# An antibody Fv against a bacterial transposon-transfer assisting protein

The binder covers a surface of this bacterial transposon-transfer assisting protein made of an early helix ending in two cysteines, the loop after it, a neighboring hydrophobic patch bordered by aspartates, and part of the C-terminal loop.

Target sequence: MKNFTVEEINLMCCFNTSSRKRLIDDMKSVTLNDMDGEIAELMYKTVRKLEAMTDAEFEELYIMPDGMVDD

Starting Fv: VH: QVQLQESGPGLVKPSETLSLTCTVSGGSSSIRYWTWIRQPPGKGLEWIGYISKSGSTKYNPSLKSRVTISVDTSKSQFSLKLSSVTAADTAVYYCATTPTGGGSNNLEIDVWGHGTTVTVSS VL: DIQMTQSPSSVSASVGDRVTITCRASQGIIFKLAWYQQKPGKAPKLLIYAAFRLQSGVPSRFSGSGSGTDFTLTISSLQPEDFATYYCQQYYNTPYTFGQGTKVEIK

A model of the two together, with the target as the first chain:
Amino acid sequence: MKNFTVEEINLMCCFNTSSRKRLIDDMKSVTLNDMDGEIAELMYKTVRKLEAMTDAEFEELYIMPDGMVDD
Amino acid sequence: QVQLQESGPGLVKPSETLSLTCTVSGGSSSIRYWTWIRQPPGKGLEWIGYISKSGSTKYNPSLKSRVTISVDTSKSQFSLKLSSVTAADTAVYYCATTPTGGGSNNLEIDVWGHGTTVTVSS
Amino acid sequence: DIQMTQSPSSVSASVGDRVTITCRASQGIIFKLAWYQQKPGKAPKLLIYAAFRLQSGVPSRFSGSGSGTDFTLTISSLQPEDFATYYCQQYYNTPYTFGQGTKVEIK
Repeated sequence: MKNFTVEEINLMCCFNTSSRKRLIDDMKSVTLNDMDGEIAELMYKTVRKLEAMTDAEFEELYIMPDGMVDD
Repeated sequence: QVQLQESGPGLVKPSETLSLTCTVSGGSSSIRYWTWIRQPPGKGLEWIGYISKSGSTKYNPSLKSRVTISVDTSKSQFSLKLSSVTAADTAVYYCATTPTGGGSNNLEIDVWGHGTTVTVSS
Repeated sequence: DIQMTQSPSSVSASVGDRVTITCRASQGIIFKLAWYQQKPGKAPKLLIYAAFRLQSGVPSRFSGSGSGTDFTLTISSLQPEDFATYYCQQYYNTPYTFGQGTKVEIK
């Protein structure tokens, strides 16, 4: 099972998480021209992890923001 | 469409408890978080806190010991109680909500009430 | 607590001008930033969430950009109905905090 860091989970929550393909497409659509270098690296690394997994593996993930899990 | 309206006394004496109610209409089942925000006269916005669908609360630490937020789903209402008020608590108070859905787990505040002015004065 | 600092405090501009407002967070918030518009006597209205996403029903002349600590709201061609005060707000960590506001006035 692929593990995502807390930062990677928080990042993914800003995008469409309804499917692996939609999440990847949504994250790639963001213009990087004025993006902070640390955030750009986090984006790149997260997309690579998503690309390396299957749709079935993605559907097993629980993607919730920064530990606020009230629902 | 979700609509929100605040209600409660406009004048509260120092040291007493401010008590406001927000009435929700237009389909409250699409709400994930119920939030209170205030704005002192001529100043900016201050987040007071929220309550989630499961009843979990988060409050601004600057107000934490004085704040209680609750929801009554049977009446489509949620409330704010702020104890031991002073003149510094004079503000316009807004109730607001965060919707479910939209394909992401963002916590943006989408729907706001009209605001109600509360004056703390002896 | 995460402090949000907006710049400028006010701007006076003509209809048709491009207006840029900046917001700086005291620590990194990734993209967890919203922009609100508030007109006198009215509640704030959500314009932008997730730093760059336009809320439904908001005119396309509004756009947001930035990440981490530095964020920008842009109005590409100012209209008479855009005269208002604009607030940024972080929702990365509680307490959620707002910038102090930027008042946009029509010349």

Binder residues are labeled HC (heavy chain) or LC (light chain) and numbered sequentially along each chain; unlabeled residues belong to the target. Every structure and outcome here comes from computational prediction, with no binding measured.

Initially, CDR-H3 hydrogen-bonds to the backbone of C13, T17 and I63, while the light chain spans N10, L11, C14, D26, V30, M35, D36 and I39. Each step is made on the running best and compared with it.

## 1. CDR-H3, CDR-L1 and CDR-L2

With HC N106V + LC F31D + LC R53V, predicted affinity falls sharply. The variant cannot be placed reliably, so only the old contacts offer clues. HC N106 just grazes C13 and C14, but LC F31 lies against L11, M35 and I39, and LC R53 bonds to the C14 backbone and pairs with D26. Putting a charge on a hydrophobic patch and removing a salt bridge are both plausible costs.

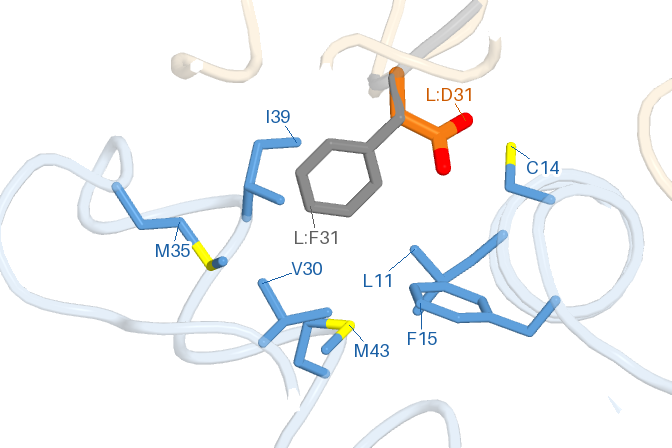
LC F31D, with the variant overlaid on the earlier pose near L11, M35 and I39; the old side chain is gray, the new one orange and target residues blue. Dashes in these pictures mark polar contacts in a single prediction; the text counts only contacts that most of the models share.

## 2. CDR-H3 and CDR-L3

HC G103N + LC T94L improves predicted binding and becomes the running best. HC N103 keeps the glycine's backbone bond with T17 and adds contact with N16. LC L94 reaches M68, which the threonine does not hold, giving methionine a suitably nonpolar partner. LC Y96 also meets M68, and HC Y33 bonds to the V69 backbone. These gains may outweigh HC N105 losing C13's backbone bond and its P65 contact.

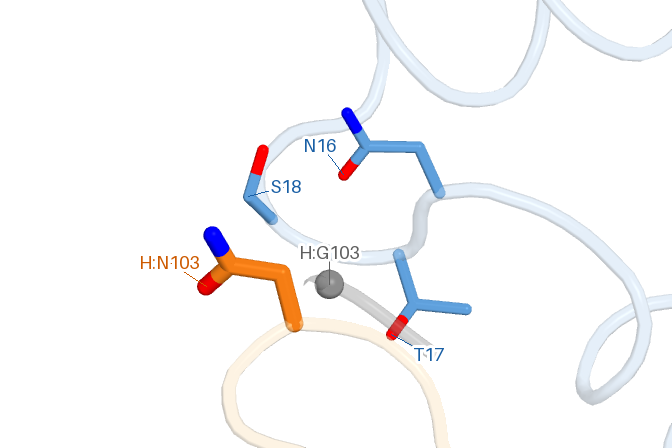
HC G103N beside N16, T17 and S18.

## 3. CDR-H3 and CDR-L3

HC N105W + LC Y92I scores far below the running best. The tryptophan trades the asparagine's bond to the I63 backbone for bonds with C13 and T17, and spreads over P65 and M68. LC position 92 stays marginal with either residue. HC N106 loses its C13 bond and LC Y96 loses M68, so the bulky ring may be displacing its neighbors.

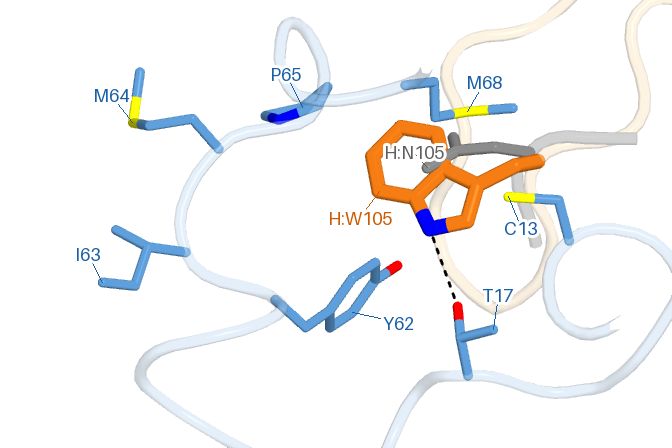
HC N105W among C13, T17, P65 and M68.

## 4. CDR-H2 and CDR-H3

HC S56F + HC N106Q is expected to be a weaker binder. The phenylalanine reaches V69, where serine has no stable contact, and the longer glutamine bonds to the backbone of both C13 and C14. Around M68, HC R32 and HC Y33 replace LC Y96. These mostly added contacts do not explain the decline.

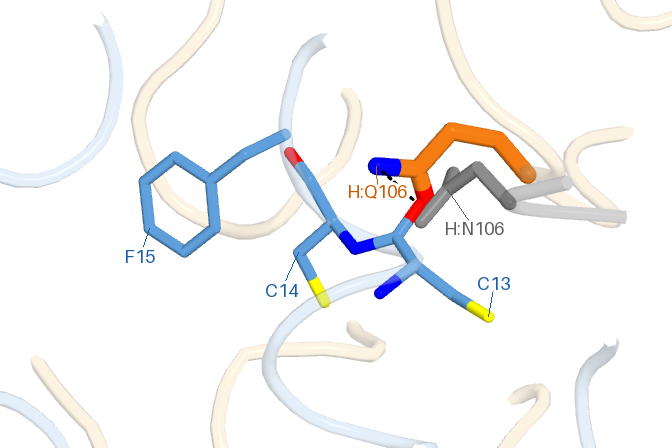
HC N106Q next to C13, C14 and F15.

## 5. CDR-L2 and CDR-L3

Predicted binding is reduced by LC F52L + LC Y96F. The smaller LC L52 keeps V30 but gives up F15, and LC F96, lacking the hydroxyl, no longer holds M68. HC Y33 loses its V69 bond and the CDR-H3 hydrogen bonds rearrange. Thinner coverage of either hydrophobic site could account for the drop.

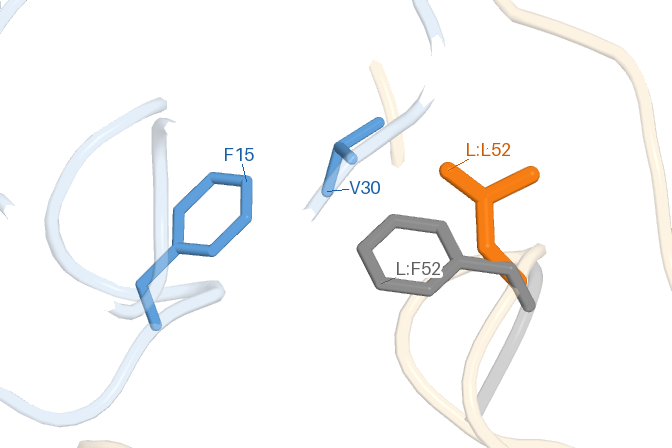
LC F52L facing F15 and V30.

## 6. CDR-H3 and CDR-L3

HC S104T + LC Y96W leaves predicted binding essentially unchanged, and neither swap is kept. Threonine's extra methyl turns a glancing contact into packing with C14 and F15, while the tryptophan only brushes M68, which the tyrosine holds. A gain and a loss may cancel, or both may be negligible.

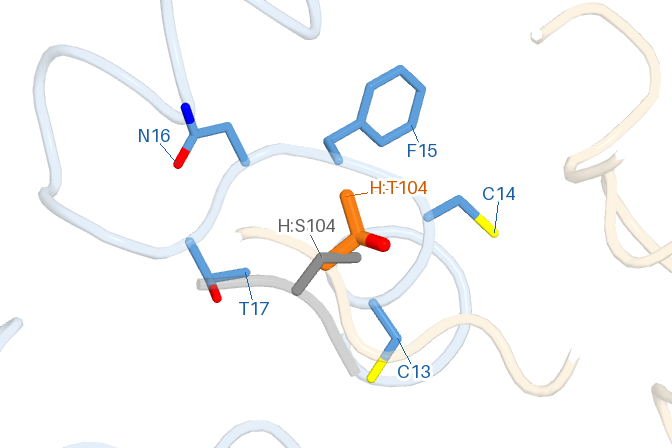
HC S104T alongside C13, C14, F15 and T17.

## 7. CDR-H1, CDR-H3 and CDR-L3

Predicted affinity rises sharply with HC R32K + HC N105K + LC Y96W, the new running best. HC K105 gives up the I63 bond, lays its long chain along C13, M64 and P65, and bonds with T17 and the C13 backbone. HC K32 sits more loosely against M64 than the arginine, and LC W96 now holds M68. In CDR-H2, HC S52, HC K53 and HC S54 gain hydrogen bonds to the terminal D71.

Since LC Y96W brings no net gain in step 6, the heavy-chain swaps are the likelier source, though neither is tested alone.

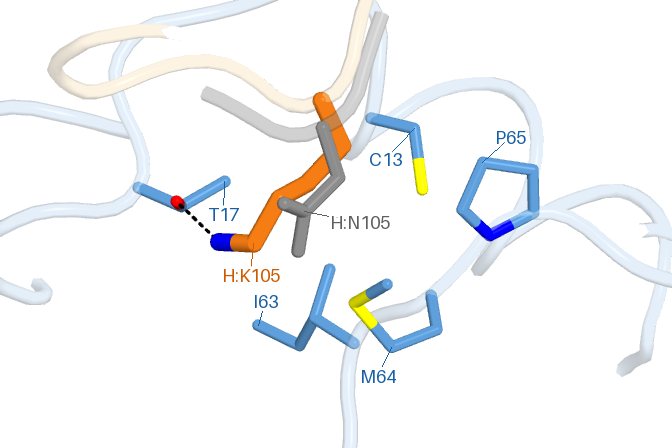
HC N105K among C13, T17, M64 and P65.

## 8. CDR-H3

HC N103Y + HC K105L is expected to be a much weaker binder. The tyrosine retains N16 and the backbone pairing with T17 but loses S18 and a further T17 bond. Leucine fits against C13, I63 and P65, yet its side chain cannot hydrogen-bond to T17. Bonds to V69 and D71 also disappear, suggesting that changes here disturb the grip on the target's tail.

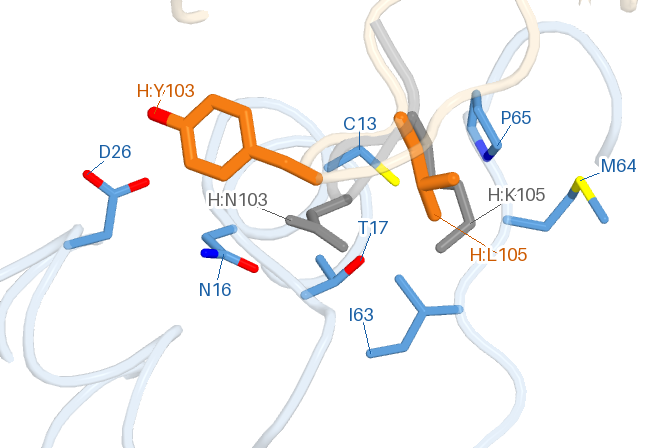
HC K105L + HC N103Y near C13, N16, T17 and P65.

## 9. CDR-H3 and CDR-L1

After HC L107Q + LC I30K, predicted affinity falls steeply. The polar glutamine keeps M68 but loses the leucine's contact with P65. LC K30 leaves L11 for a salt bridge with D66, the binder shifts, and HC Y33 and HC Y50 let go of V69. The new charge pair apparently cannot repay the lost hydrophobic contacts.

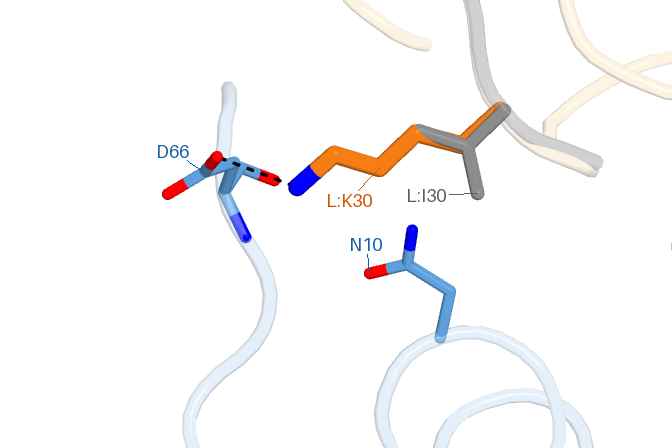
LC I30K near N10 and D66, with the old binder overlaid on the new pose.

## 10. CDR-H3 and CDR-L1

HC K105M + HC L107Y + LC F31Y greatly reduces predicted binding. Methionine retains only P65, and HC Y107 leaves P65 and M68 to skim V69 and D70. LC Y31 moves off F15, M35 and I39 toward N10 and C14, perhaps because its hydroxyl suits that nonpolar patch poorly. The binder again shifts and loses V69 contacts, so no single swap can be blamed.

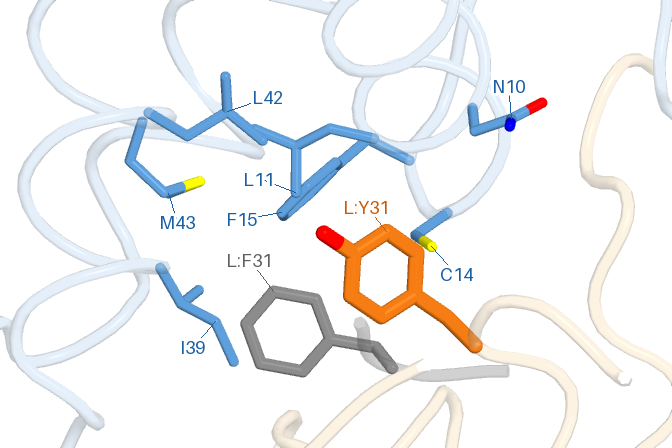
LC F31Y near N10, L11, C14, F15 and I39.

## 11. CDR-H2 and CDR-L3

HC S56A + LC Y92R scores above the running best and replaces it. Arginine turns the tyrosine's hydrogen bond with the acidic E7 into a salt bridge and also rests against N10. HC A56 keeps the serine's contact with V69, now joined by HC S52. The charge pair is an appealing explanation, but a less polar neighbor for V69 may also help.

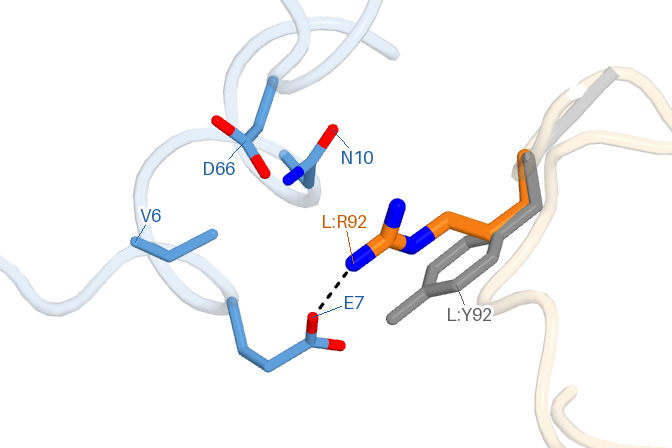
LC Y92R beside V6, E7, N10 and D66.

## 12. CDR-H2 and CDR-H3

Predicted binding is heavily reduced with HC K53R + HC K105L. Arginine preserves the charge at HC position 53 but not the backbone bond to D71, and HC Y50 loses its V69 bond. As in step 8, HC L105 exchanges M64 and the T17 bond for I63 and P65. The repeat casts suspicion on leucine, though it always has a companion swap.

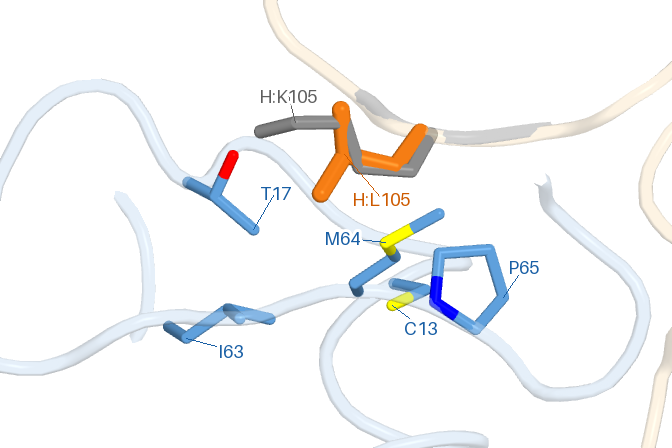
HC K105L among C13, T17, I63, M64 and P65.

## 13. CDR-H2 and CDR-H3

The variant HC Y50T + HC K58S + HC N103L scores well below the running best, by a large margin. The short threonine and serine both lose V69, including the tyrosine's bond to its backbone. HC L103 keeps N16 but loses S18 and the T17 bonds. Weakening both the tail and this polar loop probably explains the result.

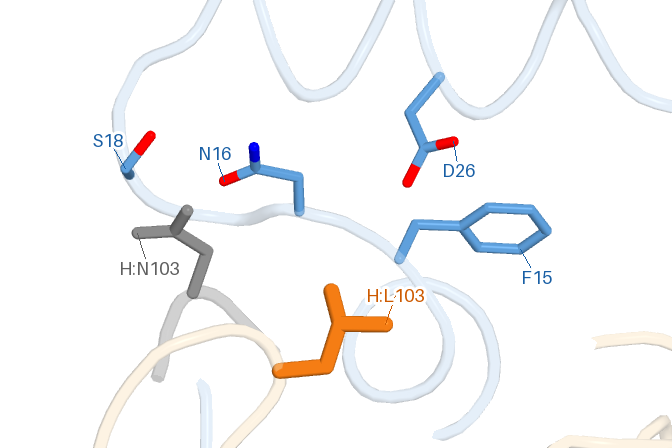
HC N103L near F15, N16 and S18.

## 14. CDR-L3

LC R92Y + LC L94A brings a large fall in predicted affinity. Restoring tyrosine keeps N10 but removes the E7 salt bridge, and alanine appears too short to hold M68. HC Y33 and HC Y50 pick up M68, evidently without compensating, while LC R53 loses its C14 bond. This fits a role for both original side chains without separating them.

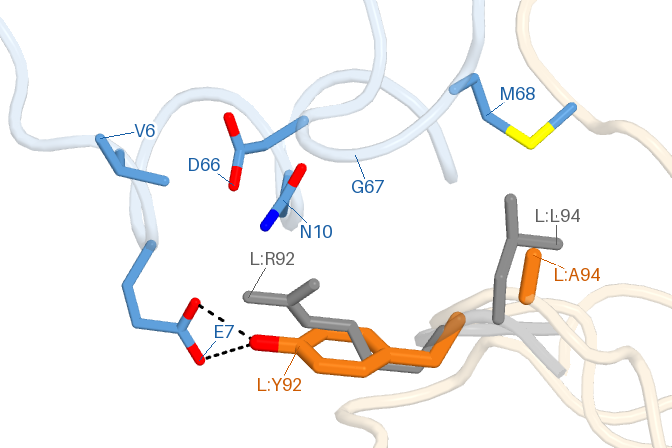
LC R92Y + LC L94A near E7, N10 and M68.

## 15. CDR-H3, CDR-L1 and CDR-L3

HC K105Y + LC F31L + LC R92Y is expected to bind far more weakly. HC Y105 reaches P65 and M68 but loses M64 and the T17 bond. LC L31 keeps L11 and I39 while abandoning C14, F15 and M35, suggesting that leucine underfills this patch. The E7 salt bridge goes again, as do several CDR-H2 contacts with V69.

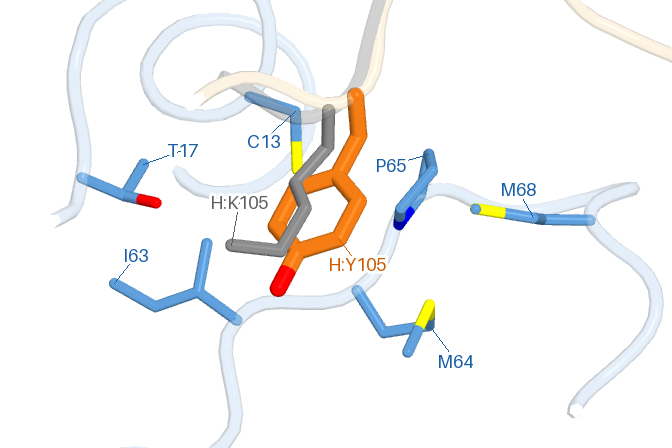
HC K105Y among C13, T17, M64, P65 and M68.

## The best design

The design from step 11 is best overall, with a confidently modelled interface and predicted binding far above the start. It carries HC R32K + HC S56A + HC G103N + HC N105K + LC Y92R + LC T94L + LC Y96W.

Final Fv: VH: QVQLQESGPGLVKPSETLSLTCTVSGGSSSIKYWTWIRQPPGKGLEWIGYISKSGATKYNPSLKSRVTISVDTSKSQFSLKLSSVTAADTAVYYCATTPTGGNSKNLEIDVWGHGTTVTVSS VL: DIQMTQSPSSVSASVGDRVTITCRASQGIIFKLAWYQQKPGKAPKLLIYAAFRLQSGVPSRFSGSGSGTDFTLTISSLQPEDFATYYCQQYRNLPWTFGQGTKVEIK

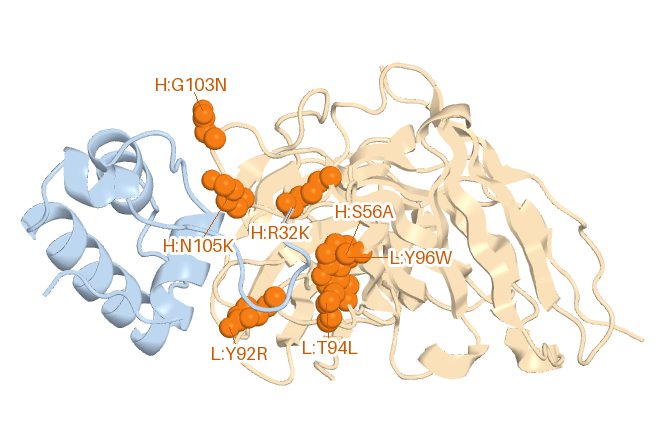
The final complex, with the target pale blue, the binder pale orange and side chains that differ from the start as orange spheres.

## What this target wants

Because swaps are always combined, each preference is an inference. Along C13 to S18, the predictions favor backbone hydrogen bonding from CDR-H3, with a compact polar asparagine at HC 103 and a long, flexible lysine at HC 105. Tryptophan also bonds to T17 from the latter position, so that bond alone seems insufficient.

On the hydrophobic patch, they favor LC I30 against L11 and I39, LC F31 reaching across F15 and M35, and LC F52 on V30. At the acidic edges, they favor LC R53 opposite D26 and LC R92 opposite E7.

For the tail, they favor nonpolar HC L107, LC L94 and LC W96 around M68; HC Y33, HC Y50, HC K58 and a small HC A56 around V69; and hydrogen bonds from HC S52, HC K53 and HC S54 to D71.

The predictions argue against aromatic or purely hydrophobic residues at HC 103 and HC 105, replacing LC F31, shortening the side chains that hold M68 and V69, and gaining a salt bridge at the expense of hydrophobic packing.